Changes to a minibinder against a Romboutsia acetyltransferase

The target is protein acetyllysine N-acetyltransferase from Romboutsia.

Target sequence: MYEIIANLIKESKKTTVITGDGISVGLQTINHKRKVDNQIYNGIHLTKLCNKDFDKSDNDFISYYRDIYKQISLNKPNRAHYIIEEWKNKKIIDLVITQNIDGYHGIKNVIELYGNINNFYCTNCKKKFNSKYYQKSYKCNNGKDNFKNKYTKCNGTLRPNIVLYGESPNHLELALFNIYKSDIVLIIGTEMSISPINKLPVMAKEVGAKLIAINKEPIESISNYIDYYIYGEDVIDVLEKLNNLIA

Starting binder: MIFKDEKLKKLLKRLVKELKKYRKNGDEKTAKEILKLLKEIFRKIKKNGFFDNYDTAWDEFLELLRQYMKNFK

In silico complex, binder last:
Amino acid sequence: MYEIIANLIKESKKTTVITGDGISVGLQTINHKRKVDNQIYNGIHLTKLCNKDFDKSDNDFISYYRDIYKQISLNKPNRAHYIIEEWKNKKIIDLVITQNIDGYHGIKNVIELYGNINNFYCTNCKKKFNSKYYQKSYKCNNGKDNFKNKYTKCNGTLRPNIVLYGESPNHLELALFNIYKSDIVLIIGTEMSISPINKLPVMAKEVGAKLIAINKEPIESISNYIDYYIYGEDVIDVLEKLNNLIA
Amino acid sequence: MIFKDEKLKKLLKRLVKELKKYRKNGDEKTAKEILKLLKEIFRKIKKNGFFDNYDTAWDEFLELLRQYMKNFK
């Protein structure tokens, strides 16, 4: 199986990789895989706390996203992230689409469908901020020009650049077209159980792509469409073995 | 429902035609037209309030696209 998969990747003209929480260490990534229902933060269900309509100046909202950043900051990209980055740099793969919010893919032009916990923005003026600023303040500071005497600072509430419940995933049109162009879709560390992203590999298969799955557990949601797979092994170990055959 | 919007159906049929054309020749102008069509389809979905169930609207779009791709000769 390893040699077959390695040869398919080497011969492919266009390989797109889809990643999920199964390749990352981080609170949001790990919780996503284990979140079946009613996870709670400070007595509030996450489906409510992480909803587009929740008050972003609320202390529990702010505390939650500060805690998420802190958890992610305690970890680093692992060997799976570095192998995928190397494959991208060597043009062994062409695009990475990730469900993760940790920002661990060190790849220019990665499609982060659900956003990135390292980025924040003002809900009023859209000025961009980083997580270090958000640890100190949830308020925008735009309008500090000294000579304009513009008297009105933007004091808008900041939010994470994370897709909340009820909001649209990022860059779906770009993801769809790149999937359509793919000869191979490599699915790594995800159950593909979340709509609408779980439809992307199915669409690729329908137009002639080969689907390759690398995951600890079988990908039951789309199992009928998977052409090749390696299950039951650590994702890092699988990628190391494939890298030895490809590189 | 996306299935009932005749303007969206026309855009979807055109998208399928351009996708099939791109499969044959990989032409850059065709690629740009595909992205333009996809952006316009998303804009119409968002404008017409289909976003009340965005994930459902996206699933319906993908299913309709799959059906047109299978039946288009």

All structures and outcomes are computed rather than measured, with each effect judged by comparing predicted interfaces.

Trial 1. Lys20Trp and Leu38Lys together make the starting binder far less likely to bind, by the model. Lys20, in helix 1, only grazes target Tyr180, while Leu38, in helix 2, rests against target Glu173. The variant cannot be placed reliably, so there are no new contacts to read. A lysine near a glutamate looks attractive, but it may cost nonpolar packing; the bulky tryptophan could equally be responsible.

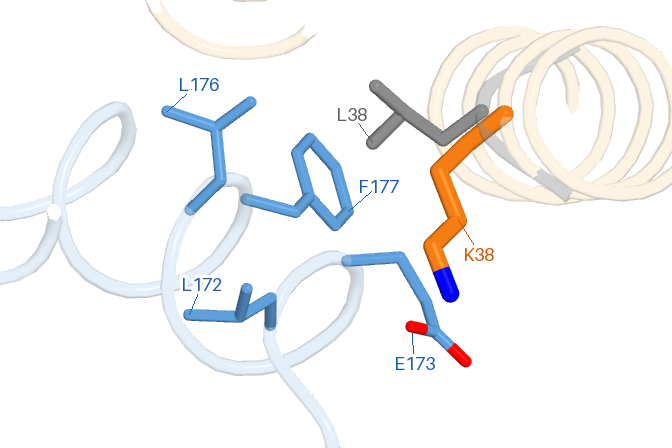
Leu38Lys, overlaid on the earlier pose, with the old side chain gray, the new one orange and target Leu172, Glu173, Leu176 and Phe177 blue. Only one of the repeated predictions is pictured each time, with dashes for its possible hydrogen bonds; the text goes by what most predictions agree on, which may be fewer bonds.

Trial 2. With Asp59Tyr, in helix 3, the design is expected to be a weaker binder than the incumbent, still the starting sequence. The aspartate hydrogen-bonds to target Ser195, whereas the tyrosine simply lies against Ser195 and Lys199. Binder Leu19 also loses touch with target Phe177. The added surface apparently does not repay the lost interactions.

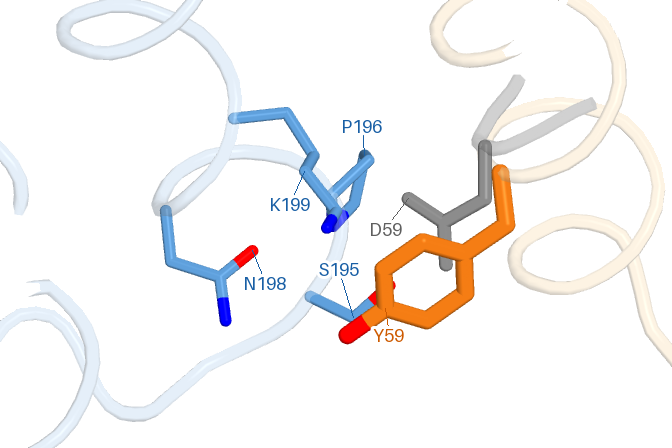
Asp59Tyr beside target Ser195, Pro196, Asn198 and Lys199.

Trial 3. Pairing Ala31Phe with Tyr54Phe leaves the design much less likely to bind, by the model. In the incumbent, Ala31 meets target Phe177, and Tyr54 lies on the target loop at Ser168 and Pro169. No dependable pose emerges for the variant. A ring may not fit where a methyl group sat, although removal of the tyrosine hydroxyl cannot be ruled out as the cause.

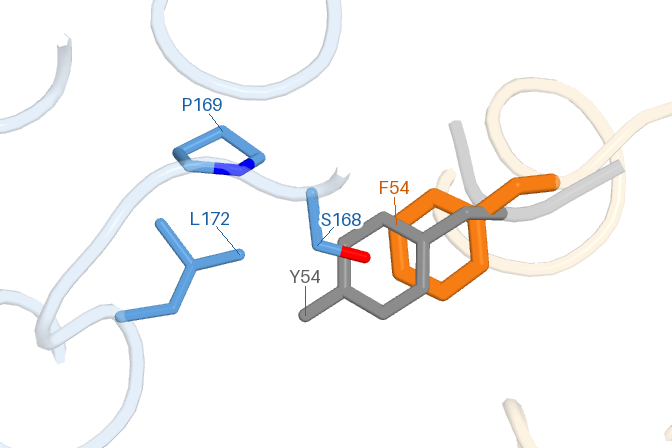
Tyr54Phe with target Ser168, Pro169 and Leu172.

Trial 4. Ile34Glu and Leu65Glu are expected to give a far weaker binder. The original side chains cover target Phe177 and Met203, respectively, and the model finds no convincing arrangement for their replacements. Both partners are hydrophobic, so the likely problem is stripping water from carboxylates that get nothing in return.

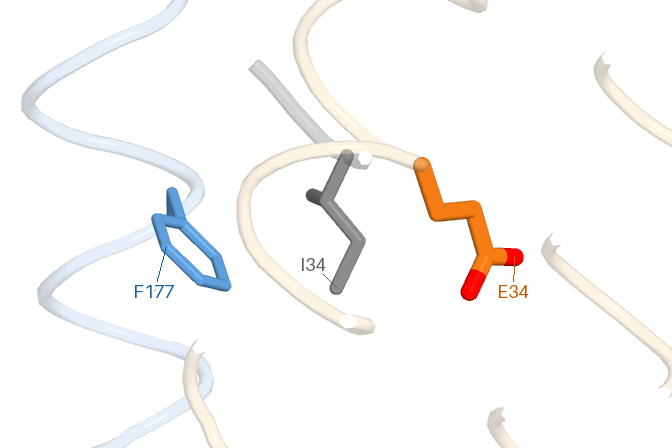
Ile34Glu, superimposed on the earlier pose, next to target Phe177.

Trial 5. The single change Arg66Phe makes binding far less likely, by the model. Arg66 lies along target Val202 and Glu206 and forms a salt bridge with the glutamate. The variant's position is uncertain, but phenylalanine cannot supply that charge pair, and its rigid ring may fit poorly where a flexible chain lay.

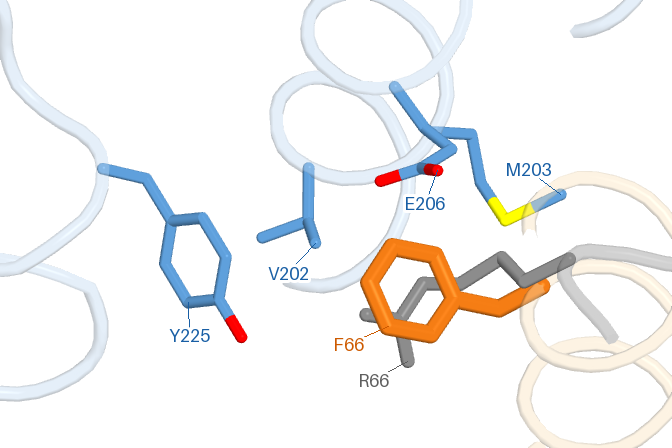
Arg66Phe among target Val202, Met203, Glu206 and Tyr225.

Trial 6. Lys20Gln, Ala31Asp, Leu38Gln and Leu65Arg come together, and a weaker binder is expected. The pose shifts and gains salt bridges, from binder Asp31, Arg65 and Lys46 to target Lys181, Glu206 and Glu173, respectively. Gln20 has no lasting partner. Gln38 reaches target Phe177, but binder residues 19, 22 and 31 all leave that ring, and Leu19 loses its backbone hydrogen bond to target Tyr180. The new charge pairs seem a poor exchange for the original fit around these aromatics.

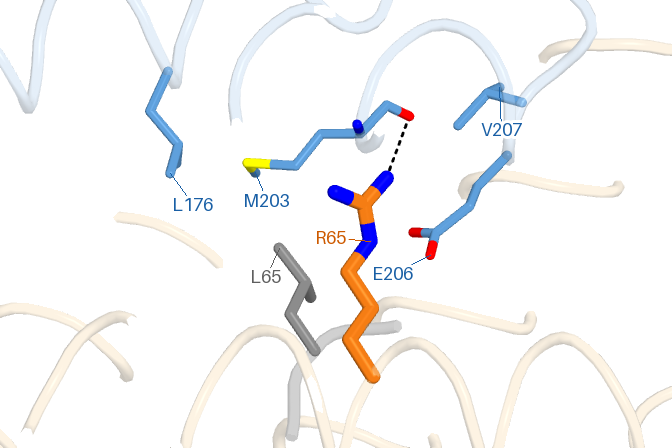
Leu65Arg with target Leu176, Met203, Glu206 and Val207.

Trial 7. Met69Leu, late in helix 3, is more likely to bind, by the model, and becomes the incumbent. Methionine contacts target Tyr180; leucine keeps that contact and adds target Met203 and Val207. Its branched, less flexible side chain probably fills this hydrophobic patch more snugly.

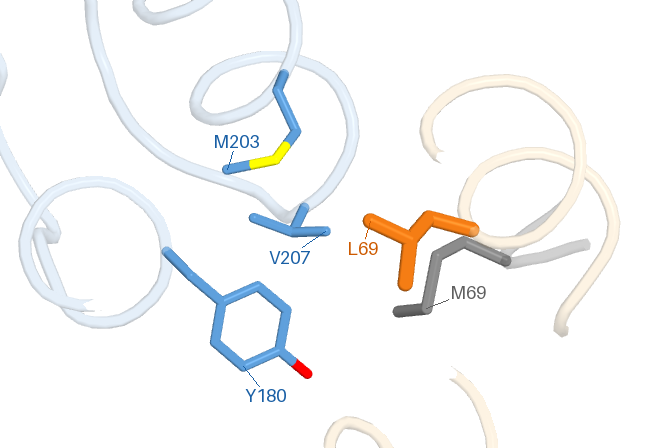
Met69Leu against target Tyr180, Met203 and Val207.

Trial 8. Adding Arg23Met, Leu35Gln, Leu62Val and Arg66Leu to the new incumbent is expected to produce a much weaker binder. Beforehand, Arg23 hydrogen-bonds to the backbone of target Val207, and Arg66 engages target Glu206 and Tyr225. Leu35 covers target Leu174 and Phe177, and Leu62 covers target Leu176 and Lys199. The variant has no trustworthy placement. Losing both arginines' polar groups while shrinking one leucine and making another polar could hurt in several ways, which this trial cannot separate.

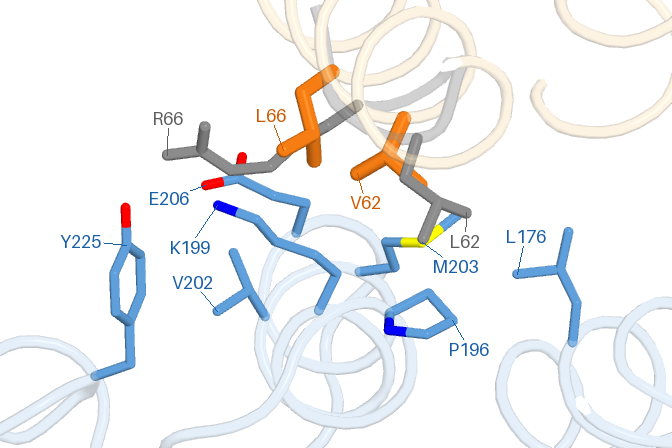
Arg66Leu and Leu62Val near target Leu176, Lys199, Glu206 and Tyr225.

Trial 9. Lys70Arg leaves the design about as likely to bind as before, by the model, and is not kept. Lysine only brushes target Glu206, whereas arginine forms a salt bridge with it. The pose also moves: binder Trp58 gains a hydrogen bond to the backbone of target Pro196, while binder Leu69 leaves target Val207. The gains and losses may simply cancel.

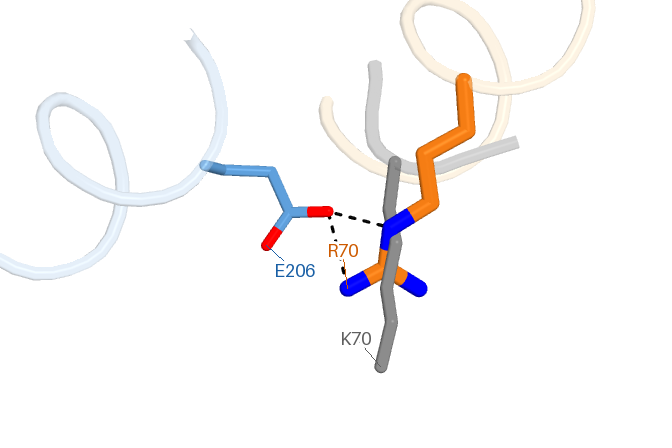
Lys70Arg beside target Glu206.

Trial 10. A stronger binder is expected from Leu19Met, which is carried forward. Methionine retains the packing and backbone hydrogen bond with target Tyr180 but gives up target Phe177. Elsewhere, binder Leu38 moves from target Glu173 to Phe177, and binder Trp58 gains packing and a hydrogen bond with target Ser168. Binder Tyr22 and Leu35 lose target Phe177 and Leu174, respectively. The local contacts do not explain the improvement, which may come from small adjustments across the interface.

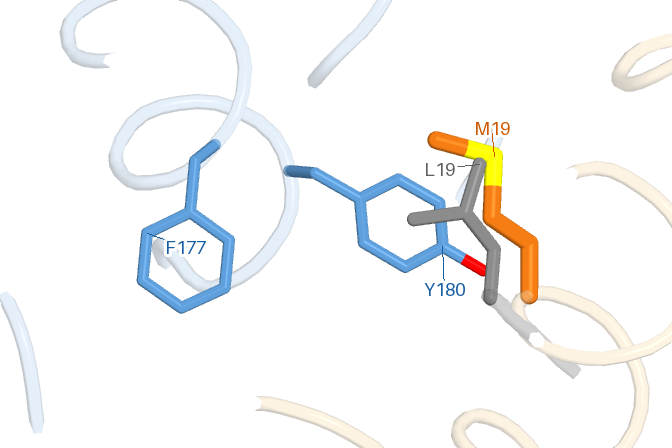
Leu19Met with target Phe177 and Tyr180.

Trial 11. Asp55Val makes the design less likely to bind, by the model. Aspartate skims target Tyr165, Gly166, Glu167 and Pro196, and valine makes only glancing contact with target Ser195. The clearer losses lie elsewhere: binder Trp58 and Leu62 stop packing against target Ser168 and Pro196, respectively, and binder Lys73 loses a salt bridge to target Glu206. Valine is a mediocre helix former and may alter how helix 3 sits.

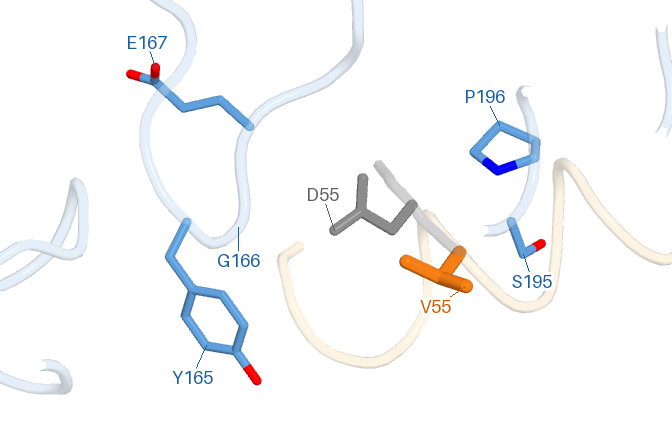
Asp55Val near target Tyr165, Gly166, Glu167, Ser195 and Pro196.

Trial 12. Tyr54Ile with Trp58Tyr is expected to be a stronger binder and takes over as the incumbent. Tyr54 lies along target Gly166 to Ser168, with a hydrogen bond between its backbone and that of Gly166; isoleucine touches this loop only lightly. Tyr58 reproduces the tryptophan's hydrogen bond to target Ser168 and its packing against Ser168, Pro169, Leu172 and Pro196. Binder Leu62 loses target Pro196. These contacts offer no clear reason for the gain, and neither change can be credited alone.

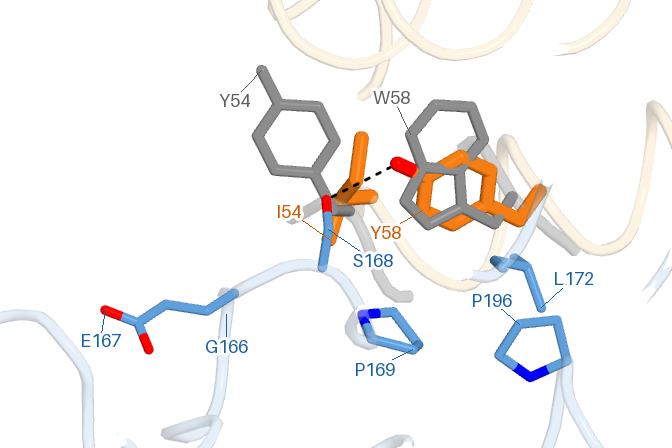
Trp58Tyr and Tyr54Ile with target Gly166, Glu167, Ser168, Pro169, Leu172 and Pro196.

Trial 13. With Tyr22His, Leu35Pro, Leu62Tyr and Leu65Lys, the design is far less likely to bind, by the model. In the incumbent, Tyr22 meets target Lys181, and the three leucines cover target Leu174, Leu176, Phe177, Lys199 and Met203. The variant does not settle into a credible pose. Proline could disrupt helix 2, and lysine puts a charge beside target Met203, but the other changes may contribute too.

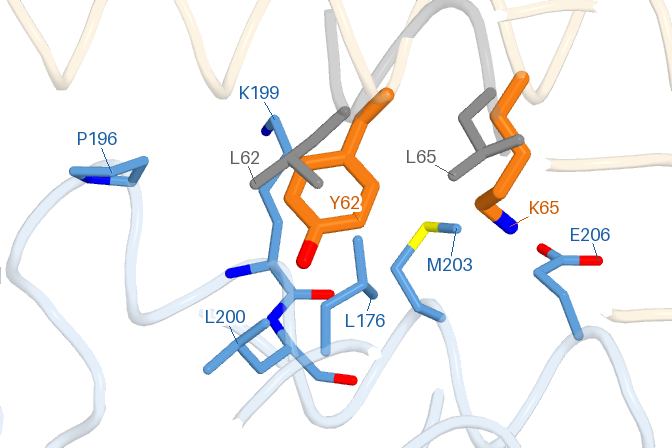
Leu62Tyr and Leu65Lys, overlaid on the earlier pose, near target Leu176, Lys199, Leu200 and Met203.

Trial 14. Tyr22Gln, Asp55Lys, Phe61Val and Arg66Gln yield what is expected to be a weaker binder. Position 55 trades a salt bridge with target Lys33 for a hydrogen bond to target Ser195. Position 66 similarly trades its salt bridge for hydrogen bonds to target Glu206 and Tyr225. Gln22 meets target Tyr180 instead of Lys181, and binder Met19 loses its hydrogen bond to Tyr180. Val61 and binder Leu62 both fall out of contact with target Leu176. Lost charge pairs and looser packing could each matter.

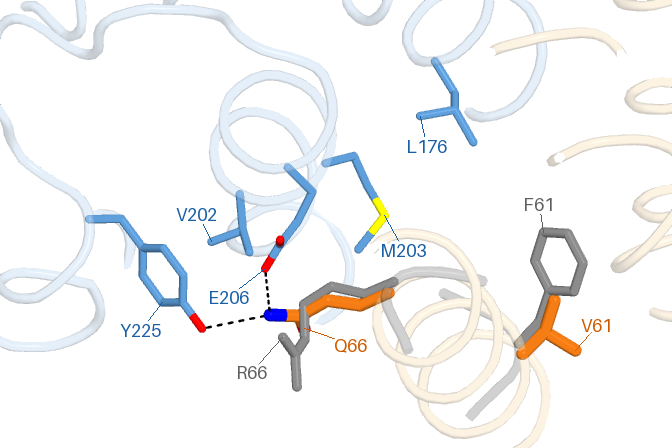
Arg66Gln and Phe61Val with target Leu176, Val202, Met203, Glu206 and Tyr225.

Trial 15. Leu62Phe, Arg66Ile, Lys70Arg and Lys73Gln make the design more likely to bind, by the model, and all are kept. Phe62 retains target Leu176 and Lys199 and extends to Leu172, Pro196 and Leu200. Ile66 preserves packing against target Val202, Met203 and Glu206, while Arg70 takes over the salt bridge to Glu206. Position 73 has no regular partner before or after. Binder Tyr22 and Phe61 settle against target Phe177 and Leu176, respectively, although binder Asp55 loses target Lys33 and Pro196. Fuller hydrophobic packing with a relocated charge pair is a plausible explanation, but no change is isolated here.

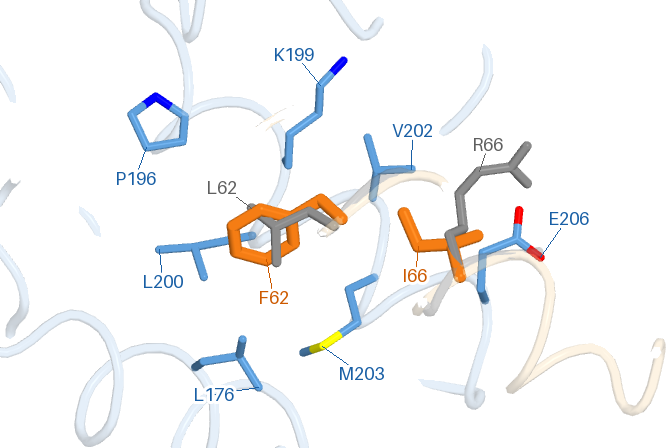
Leu62Phe and Arg66Ile among target Leu176, Pro196, Lys199, Leu200, Val202, Met203 and Glu206.

The best design overall comes from trial 15 and is expected to be a far stronger binder than the start, with a confidently predicted interface. It carries Leu19Met, Tyr54Ile, Trp58Tyr, Leu62Phe, Arg66Ile, Met69Leu, Lys70Arg and Lys73Gln.

Final binder: MIFKDEKLKKLLKRLVKEMKKYRKNGDEKTAKEILKLLKEIFRKIKKNGFFDNIDTAYDEFFELLIQYLRNFQ

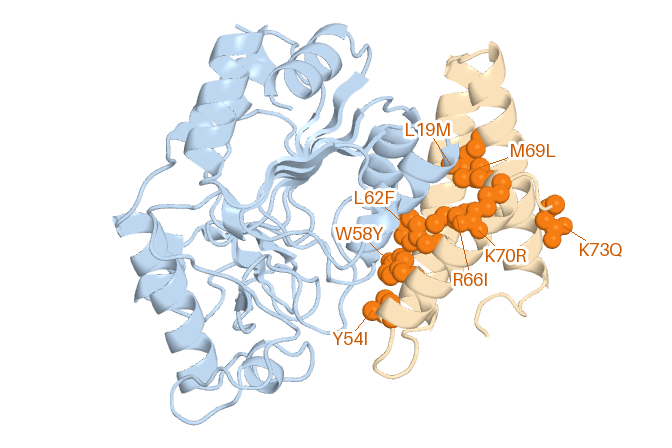
The whole final complex, with the target pale blue, the binder pale orange and side chains that differ from the start as orange spheres.

The predictions favor a binder that covers the target's hydrophobic helical surface with well-fitted nonpolar side chains. On binder helix 3, that means Phe62 against target Leu172, Leu176 and Leu200, and aliphatic residues at 65, 66 and 69 around target Met203 and Val207. Binder Tyr22, Ala31, Ile34 and Leu35 surround target Phe177, while binder Met19 and Arg23 hold target Tyr180, and binder Leu38 and Phe42 lie against target Glu173.

Around this surface, the favored polar links are hydrogen bonds from binder Tyr58 to target Ser168, from Asp59 to target Ser195 and from Arg23 to the backbone of target Val207. An arginine at binder position 66 or 70 pairs with target Glu206 in every incumbent, and aspartate is preferred to valine at binder position 55.

The predictions argue against tyrosine at binder position 59 and against phenylalanine at 66 in place of the bridging arginine. On the less direct evidence of combined changes, they also argue against charged or polar replacements at 31, 34, 35, 38 and 65, and against proline within helix 2. Extra salt bridges bring no predicted gain in the trials where they come with a shifted pose and lost hydrophobic packing.